The target is peptidylprolyl isomerase: MGVHVETIAPGDGRTFPKRGQTCVVHYTGMLEDGKKFDSSRDRNKPFKFVMGKQEVIRGWEEGVAQMSVGQRAKMTISPDYAYGSTGHPGIIPPNATLIFDVELMKLE

The starting binder is a nanobody, numbered sequentially along its chain: QVQLQESGGGLVQPGGSLRLSCAASGSVEEILGMGWYRQPPGKQREWVATILNNGRTLYADSVKGRFAISRDNAKNTVYLQMNDLKPEDTAVYYCNAFPAVSSSWGQGTQVTVSS

The two are predicted to dock like this:
């Protein structure tokens, strides 16, 4: 199914990431049962990635591209847009649906 | 971003040993775990071993008892000690760091186990 984006808080509605721009986000990643596996908020340091460079899983590239600056959203990502049947042993089980609470703070 | 550099591959006879190294640099505080994967000739990449930040290690069944993963936190380096090597261990070995999603991979180091 890919990625489903549910708005938690709206953004500006006009400034969306473009290929080549650096997205600055805060996120919390959870398994489908709510178990947290990672959070940039726990590190008190925003995470940065360049849109369109395949630096992140496909669900993030497609999901964050739908977000405008300032938006906070819940992204639900199917396994084929995340870590698939391989997962990341010890952290992400095989065939895991992932849930991310993502806030797009700015573009650089 | 986390940059990863593998080293230590080479040609070895069956029953021999090698130690692979993977040095991490960049945003290393974001790493929750590091691992090794391998891609045998003509096959898909497969998981080998993982070491988590809390020191927990996990191994694929095919390498348990022969391979040992370890970490030097001061150097941000992960090692894979490979003992009792077999021809089926021949592969390009890749280091991976989580959570920089699957895009944080090294360039790979070739391991060849041959008579």
């Amino acid at each position: 199914m890919g990625v489903h984006v549910e708005t938690i808080a709206p953004g500006d509605g006009r400034t969306f990431p473009k290929r080549g721009q650096t997205c600055v986000v805060h996120y919390t990643g959870m398994l489908e049962d709510g178990k947290k596996f990672d959070s940039s908020r726990d590190r008190n340091k925003p995470f940065k990635f360049v849109m369109g460079k395949q630096e992140v899983i496909r669900g993030w590239e497609e999901g964050v591209a739908q977000m405008s600056v300032g938006q906070r959203a819940k992204m639900t990502i199917s396994p084929d847009y995340a870590y698939g049947s391989t997962g990341h042993p010890g952290i992400i089980p095989p065939n895991a649906t992932l849930i991310f609470d993502v806030e797009l703070m700015k573009l650089e | 971003q986390v940059q990863l550099q593998e080293s230590g591959g080479g040609l070895v006879q069956p029953g021999g040993s090698l130690r692979l190294s993977c040095a991490a640099s960049g945003s290393v505080e974001e790493i929750l775990g590091m691992g090794w994967y391998r891609q045998p000739p003509g096959k898909q990449r497969e998981w080998v071993a993982t070491i988590l930040n809390n020191g927990r290690t996990l191994y694929a069944d095919s390498v348990k008892g022969r391979f040992a993963i370890s970490r030097d936190n001061a150097k941000n380096t992960v090692y894979l000690q490979m003992n009792d090597l077999k021809p089926e261990d021949t592969a390009v070995y890749y280091c991976n760091a989580f959570p920089a999603v699957s895009s944080s991979w090294g360039q790979g180091t070739q391991v060849t186990v041959s008579s």

All structures here, and all verdicts on whether binding rises, falls or holds, are computed rather than measured.

Does giving the binder aspartate in place of Glu29 and lysine in place of Thr50 strengthen binding? No, predicted binding gets weaker. Glu29, in the CDR1 loop, forms a salt bridge with target Lys45, while Thr50, in CDR2, grazes target His88 and Pro89. A shorter acid may struggle to reach the lysine, but the variant cannot be placed reliably, so its contacts are unknown. The starting design remains the current lead.

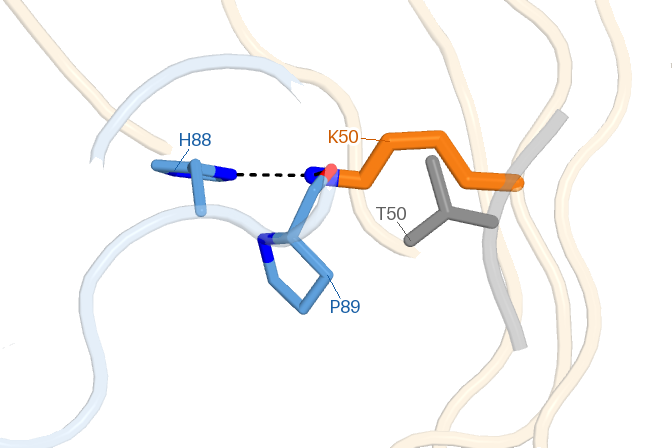
Lysine in place of Thr50 near target His88 and Pro89, with the old side chain gray, the new one orange and target residues blue. Here and below, any dashes link polar atoms that lie close in one sampled model; only those that persist from model to model count as bonds in the text.

Does the binder stick better with isoleucine in place of Leu32, valine in place of Thr50 and methionine in place of Phe98? No, predicted binding stays roughly where it was. Ile32 adds target Ile91 to its contact with Asp38, Val50 rests on target Pro89, and the binder's Ala100 backbone gains a hydrogen bond to Asp38. In CDR3, Met98 loses the ring's contact with target Tyr83. Gains and losses may cancel, and nothing is carried forward.

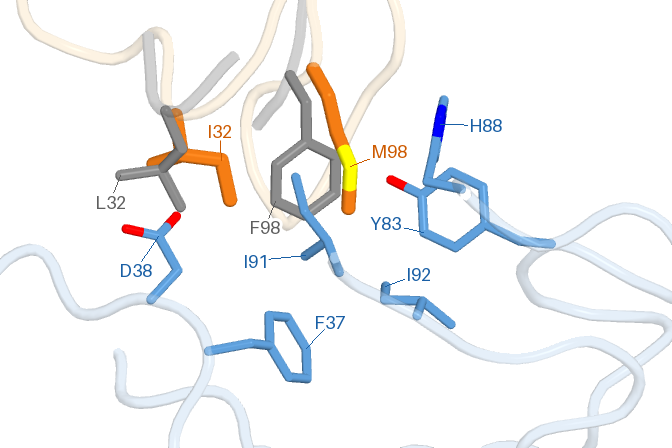
Methionine in place of Phe98 and isoleucine in place of Leu32, with target Asp38, Tyr83, His88 and Ile91.

Weaker or stronger: the binder with aspartate in place of Leu32 and leucine in place of Val101? Weaker, by prediction. Leu32 lies against target Asp38, and Val101, in CDR3, only brushes target Val56, Ile57 and Tyr83. No dependable pose emerges, though repulsion between the new aspartate and Asp38 is a plausible cause.

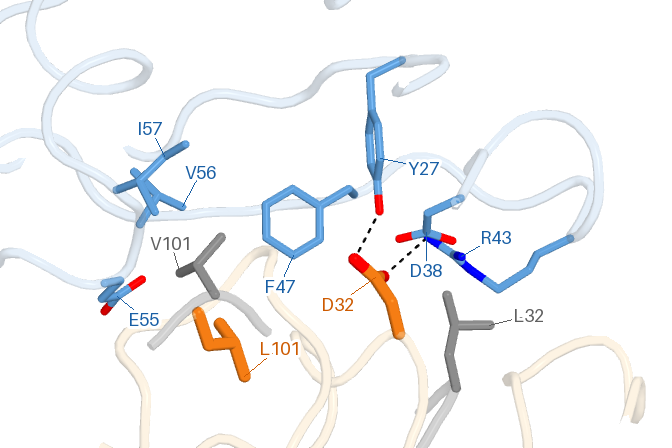
Leucine in place of Val101 and aspartate in place of Leu32, with target Asp38, Val56 and Ile57.

Are valine in place of Asn96, arginine in place of Val101 and isoleucine in place of Ser103, all in CDR3, likely to hurt the interaction? No, it is predicted to stay about the same. Arg101 reaches the target's aromatic pocket of Tyr27, Phe47, Trp60 and Phe100, hydrogen bonding to Tyr27 and, through its backbone, to target Ile57 and Tyr83. Ile103 meets target Val56 and Ile57.

The costs may offset this: Arg101 sits near the like charge of target Arg43, Val96 gives up a hydrogen bond to target His88, and binder Phe98 leaves Tyr83. The current lead stays.

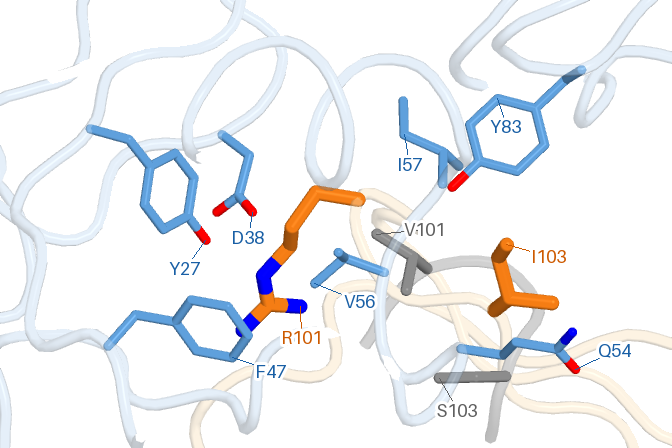
Arginine in place of Val101 and isoleucine in place of Ser103, with target Tyr27, Phe47, Val56 and Ile57.

Is leucine in place of Phe98, with alanine in place of Ser103, harmful or helpful to the complex? Harmful, according to the prediction. The binder's Phe98 nestles among target Tyr83, His88, Ile91 and Ile92, while Ser103 hardly reaches target Glu55. With the variant's position uncertain, contacts cannot explain the loss.

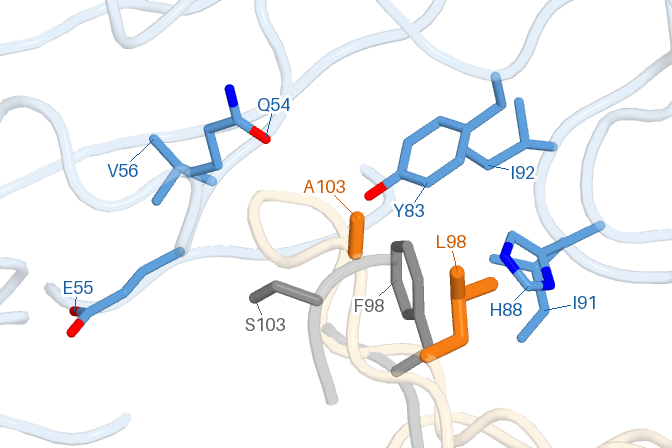
Leucine in place of Phe98 and alanine in place of Ser103, with target Glu55, Tyr83 and His88.

Do phenylalanine in place of Glu29, leucine in place of Thr50 and aspartate in place of Leu58 strengthen the binder's hold? No, computed binding weakens. This round removes the acid that pairs with target Lys45, adds bulk near target Pro89, and puts a charge where Leu58, in CDR2, covers target Gly90. Any of these could matter, and the variant has no trustworthy pose to separate them.

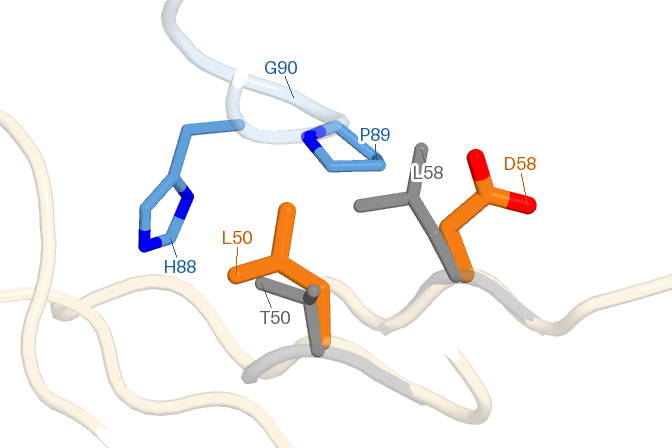
Leucine in place of Thr50 and aspartate in place of Leu58, laid onto the earlier design's pose beside target His88, Pro89 and Gly90.

Would proline in place of Glu29, tyrosine in place of Glu30 and phenylalanine in place of Leu58 make the binder stick better? No, binding is predicted to worsen. The original residues contact target Lys45, Phe47 and Gly90 respectively, and where their replacements sit is unclear. Losing the salt bridge is again a suspect, though Glu29 has not been changed alone.

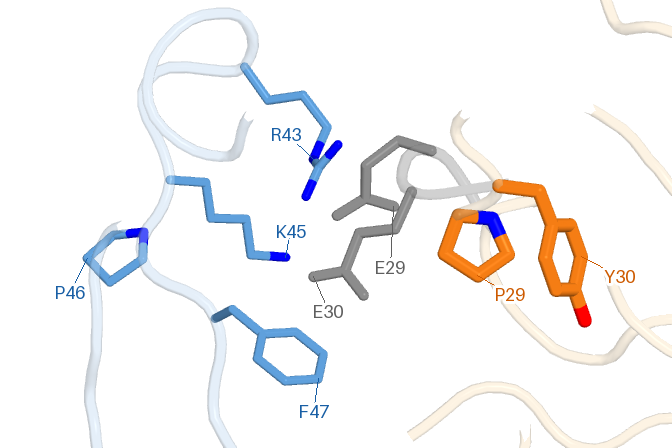
Proline in place of Glu29 and tyrosine in place of Glu30, overlaid on the earlier design's pose near target Lys45 and Phe47.

Weaker or stronger: the binder with arginine in place of Leu52 and tyrosine in place of Phe98? Weaker, in the model. Leu52, in CDR2, and Phe98 both lean on target Ile91. A charged arginine may suit that nonpolar neighbor poorly, but the modelled complex is too uncertain to show it.

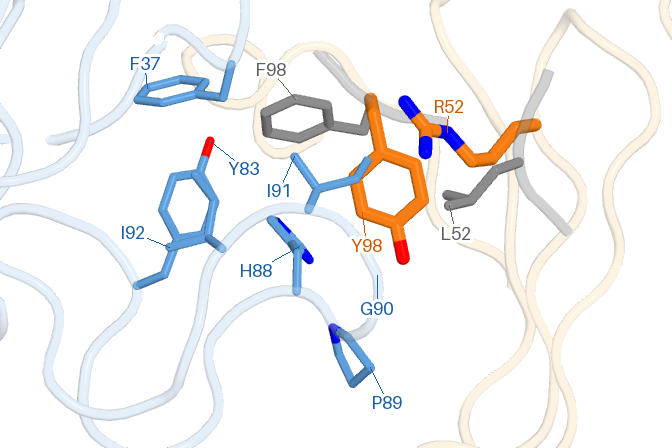
Tyrosine in place of Phe98 and arginine in place of Leu52, with target Tyr83, His88 and Ile91.

Are valine in place of Leu52 and serine in place of Phe98 likely to hurt the binder's grip? No, they are predicted to help. Ser98 gives up the ring's contacts with target Tyr83, Ile91 and Ile92, but stays against target His88 and now hydrogen bonds to it. Val52 shifts from target Ile91 to Gly90, and binder Gln1 leaves target Glu55. The histidine may prefer a small polar partner to a large ring, although the two substitutions are not separated. This becomes the current lead.

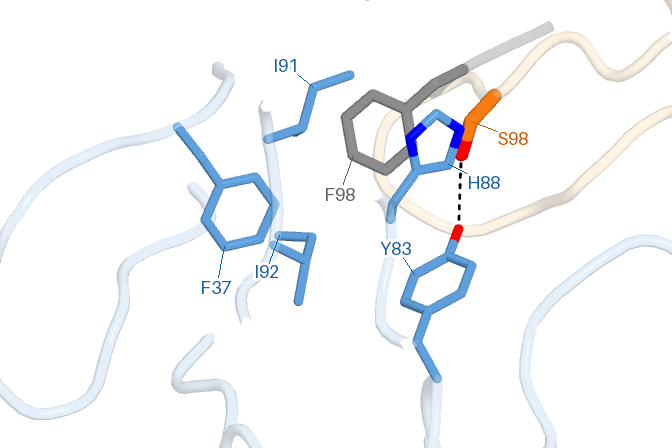
Serine in place of Phe98, with target Tyr83, His88, Ile91 and Ile92.

Is it harmful or helpful to give the binder glutamine in place of Glu29 and proline in place of Leu32? Harmful, and the predicted loss is large. Glutamine lacks the charge for the salt bridge to target Lys45, and proline may distort CDR1 where Leu32 now touches target Asp38 and Ile91. Both are inferences, since the variant finds no convincing position.

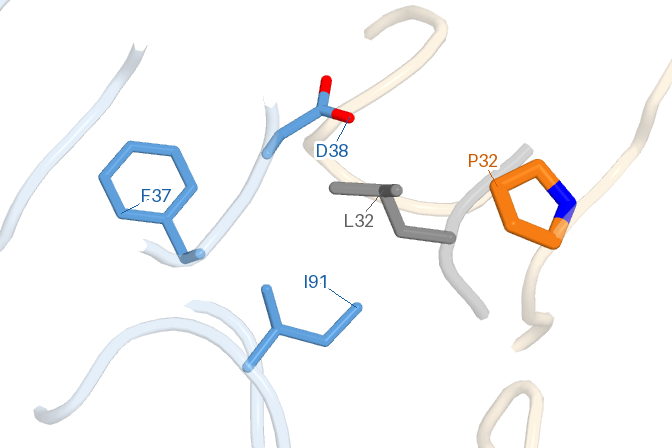
Proline in place of Leu32, laid onto the earlier design's pose beside target Phe37, Asp38 and Ile91.

Do methionine in place of Pro99 and threonine in place of Val101, both in CDR3, strengthen binding? Yes, predicted binding is far stronger. Pro99 only skims target Tyr83, whereas Met99 hydrogen bonds to it through the backbone. Removing proline frees a backbone NH and relaxes the loop's geometry, which may allow this.

In the current lead, Val101 already touches target Phe47, Trp60 and Phe100 and pairs backbones with target Ile57. Thr101 keeps most of this, trading Phe100 for target Tyr27 and Val56. Binder Gln1 regains target Glu55, and binder Val52 reaches target Ile91. Both substitutions are carried forward and share the credit.

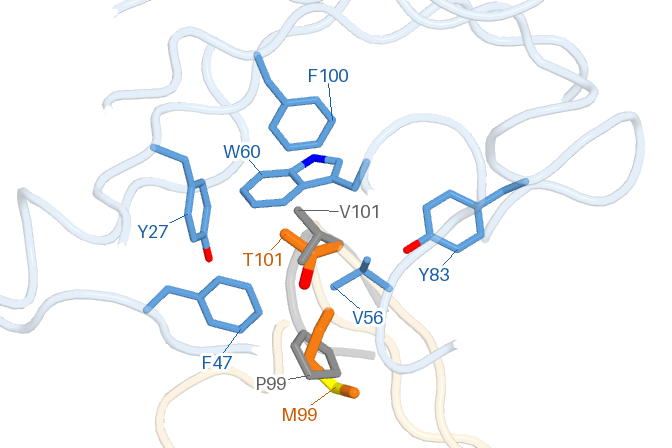
Threonine in place of Val101 and methionine in place of Pro99, with target Tyr27, Val56, Trp60 and Tyr83.

Does the binder stick better with phenylalanine in place of Thr50 and tyrosine in place of Thr101? No, modelled binding gets worse. Phe50 firms up a faint contact with target Pro89, and Tyr101 keeps the same pocket partners as threonine. The contacts do not explain the drop, though crowding by the larger rings is possible.

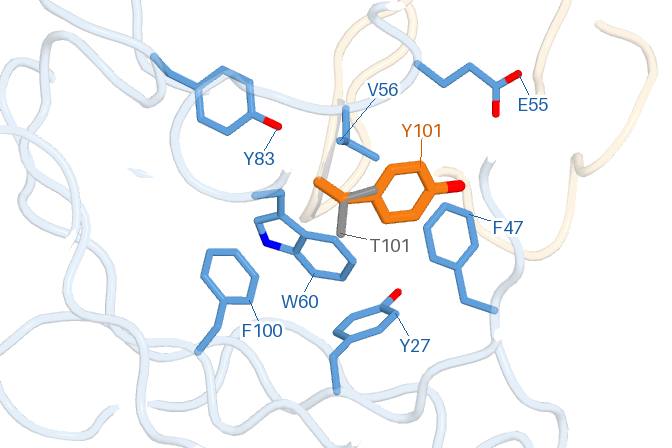
Tyrosine in place of Thr101, with target Tyr27, Phe47, Val56 and Trp60.

Weaker or stronger: the binder with valine in place of Met99 and leucine in place of Thr101? Far weaker, by prediction. Val99 keeps the backbone hydrogen bond to target Tyr83, and Leu101 adds its own while also reaching target Phe100. Elsewhere, binder Gln1 and Val52 lose target Glu55 and Ile91 respectively. The binder may be seated less well overall, but the local contacts give little reason for so large a loss.

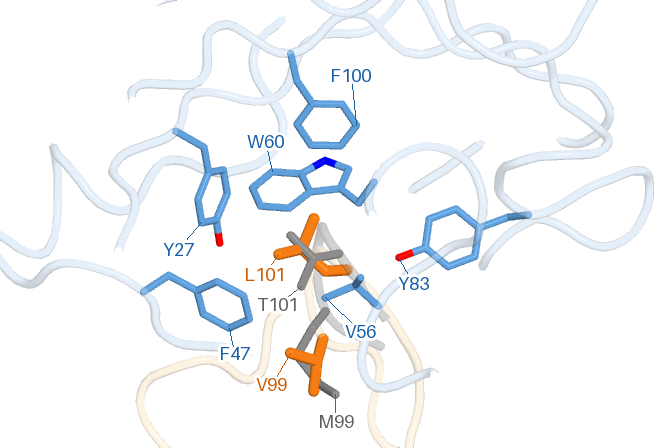
Leucine in place of Thr101 and valine in place of Met99, with target Trp60, Tyr83 and Phe100.

Is the binder likely to suffer from isoleucine in place of Val52, serine in place of Leu58 and threonine in place of Ala100? Yes, predicted binding falls sharply. Ile52 keeps target Ile91, but neither it nor Ser58 holds on to target Gly90. In CDR3, Thr100 retains alanine's contacts with target Tyr27, Phe37 and Asp38, adding target Phe100 and a hydrogen bond to Asp38. Its neighbor Thr101 loses Tyr27 while gaining a backbone bond to target Tyr83. Thinner CDR2 packing or a nudged CDR3 could be responsible.

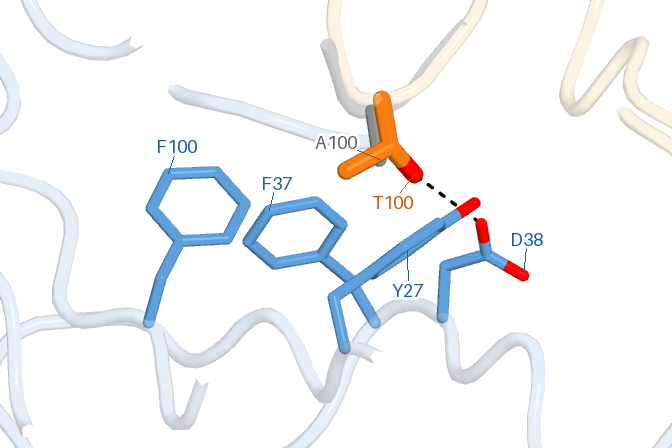
Threonine in place of Ala100, with target Tyr27, Phe37, Asp38 and Phe100.

Are leucine in place of Met99 and lysine in place of Ser103 harmful or helpful to the binder? Neither, as the predicted effect is roughly neutral. Leu99 keeps the backbone bond to target Tyr83 and adds one to target His88, and Lys103 lies against both where serine only grazed them. These extra contacts bring no clear benefit, so the current lead stands.

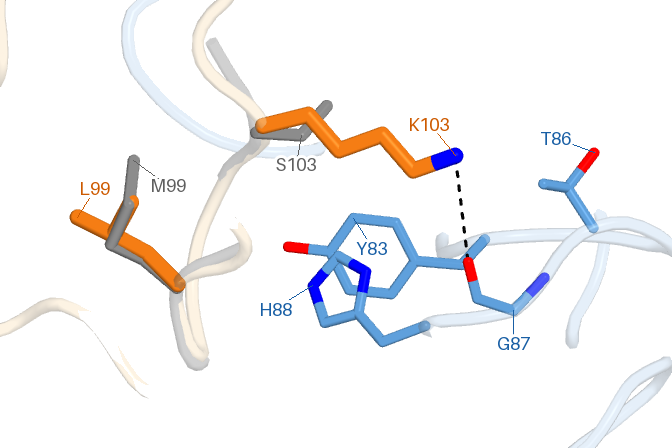
Lysine in place of Ser103 and leucine in place of Met99, with target Tyr83 and His88.

Do phenylalanine in place of Ser98 and valine in place of Thr101 strengthen the binder's hold? No, computed binding is much weaker. Phe98 recovers its broad packing around target Tyr83, Ile91 and Ile92 but sacrifices the hydrogen bond to target His88. Val101 exchanges target Tyr27 for Phe100. Since Met99 is still present, the result suggests that at least one of the two lost polar side chains matters.

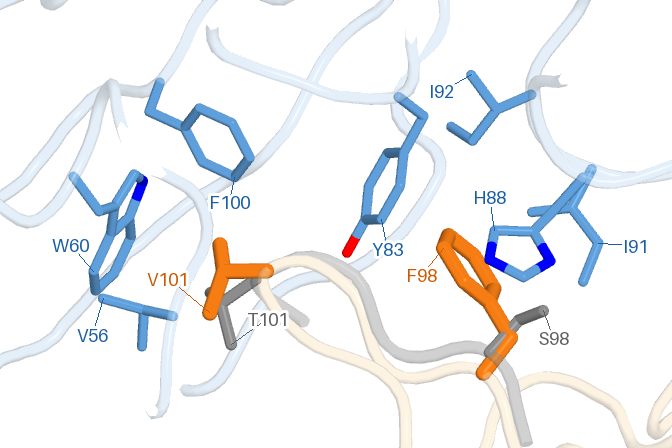
Valine in place of Thr101 and phenylalanine in place of Ser98, with target Trp60, His88, Ile91 and Phe100.

Would tyrosine in place of Glu30 and glycine in place of Ala100 make the binder stick better? No, binding is expected to worsen. Tyr30 keeps target Phe47 and adds target Arg43 and a hydrogen bond to the Pro46 backbone, while binder Ser102 bonds to the backbone of target Glu55. Gly100, however, loses alanine's packing against target Tyr27, Phe37 and Asp38, and its backbone bond moves from target Tyr83 to Asp38. The missing methyl group and a floppier loop may outweigh the gains.

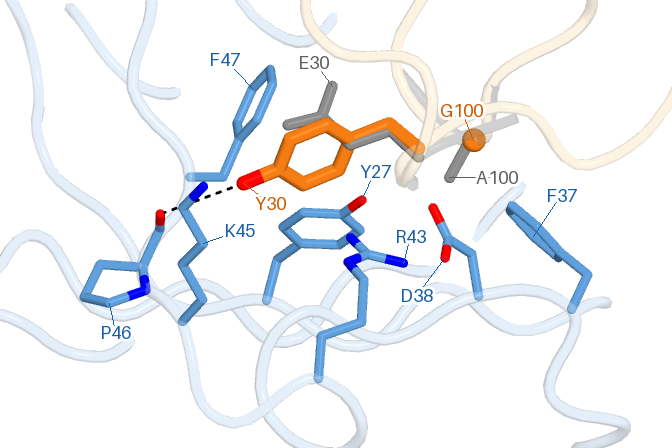
Glycine in place of Ala100 and tyrosine in place of Glu30, with target Tyr27, Asp38, Arg43 and Phe47.

Weaker or stronger: the binder with serine in place of Gly33, leucine in place of Val52 and asparagine in place of Ser98? Stronger, in the prediction. Asn98 preserves the packing and hydrogen bond with target His88, and Ser33, in CDR1, stays at the fringe of target Ile91. Leu52 keeps Ile91, although it and binder Leu58 lose target Gly90. The contacts do not reveal the source of the gain. All three substitutions enter the current lead.

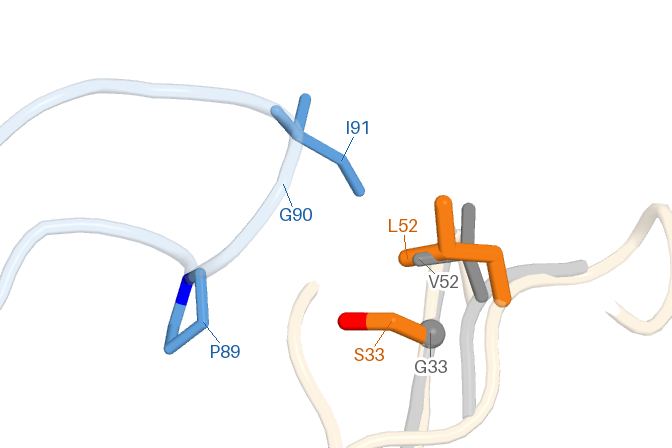
Leucine in place of Val52 and serine in place of Gly33, with target Pro89, Gly90 and Ile91.

Is it harmful or helpful to give the binder leucine in place of Glu30, phenylalanine in place of Asn98 and glutamine in place of Ser103? Harmful, as modelled. Leu30 still meets target Phe47, Gln103 settles on target Tyr83, and Phe98 again trades the hydrogen bond to target His88 for wider packing. Binder Ser33 gains a bond to His88 as Met99 loses one, binder Leu58 reaches target Pro89, and framework Tyr37 leaves target Thr86. The result fits a preference for a polar residue at binder position 98 without isolating it.

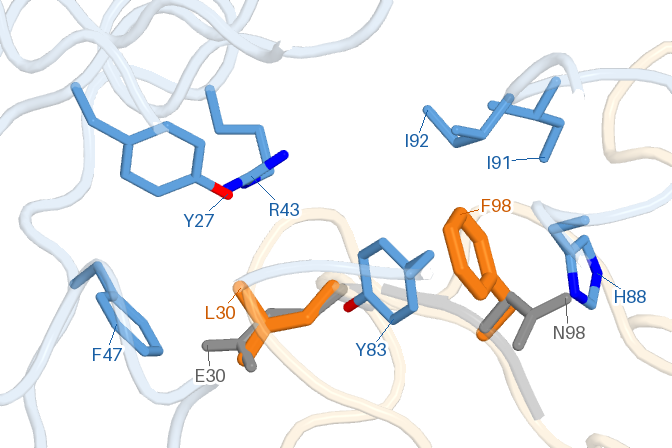
Phenylalanine in place of Asn98 and leucine in place of Glu30, with target Phe47, Tyr83, His88 and Ile91.

The best design overall comes from the eighteenth round and is predicted to bind far better than the start. It carries serine in place of Gly33, asparagine in place of Phe98, methionine in place of Pro99 and threonine in place of Val101, with Leu52 restored.

Its sequence is: QVQLQESGGGLVQPGGSLRLSCAASGSVEEILSMGWYRQPPGKQREWVATILNNGRTLYADSVKGRFAISRDNAKNTVYLQMNDLKPEDTAVYYCNANMATSSSWGQGTQVTVSS

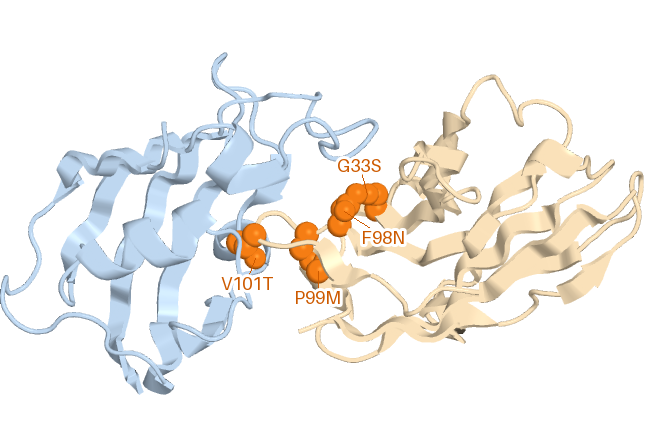
The whole final complex, with the target pale blue, the binder pale orange and side chains that differ from the start as orange spheres.

What does this target want from a binder? The predictions favor an interface centered on CDR3 positions 98 to 102. At 98 they favor a small polar side chain, serine or asparagine, that hydrogen bonds to target His88. At 99, methionine or perhaps leucine serves, with the backbone bonding to target Tyr83, as the backbone from 100 to 102 also does in the confidently modelled final complex. Alanine at 100 fits against target Tyr27, Phe37 and Asp38, and threonine at 101 occupies the aromatic pocket while pairing backbones with target Ileu57's position in the adjoining loop.

Around that core, the predictions favor keeping binder Glu29 paired with target Lys45, Glu30 against target Phe47, and aliphatic side chains at 32 and 52 beside target Ile91. Framework Gln1, Tyr37 and Trp47 rest on target Glu55, Thr86 and Pro89. They disfavor aromatic rings at binder position 98, leucine or tyrosine at 101, glycine or threonine at 100, aspartate or proline at 32, and replacing Leu58. These substitutions all come in combinations, so each preference is an inference, but adding contacts is repeatedly not enough to improve predicted binding.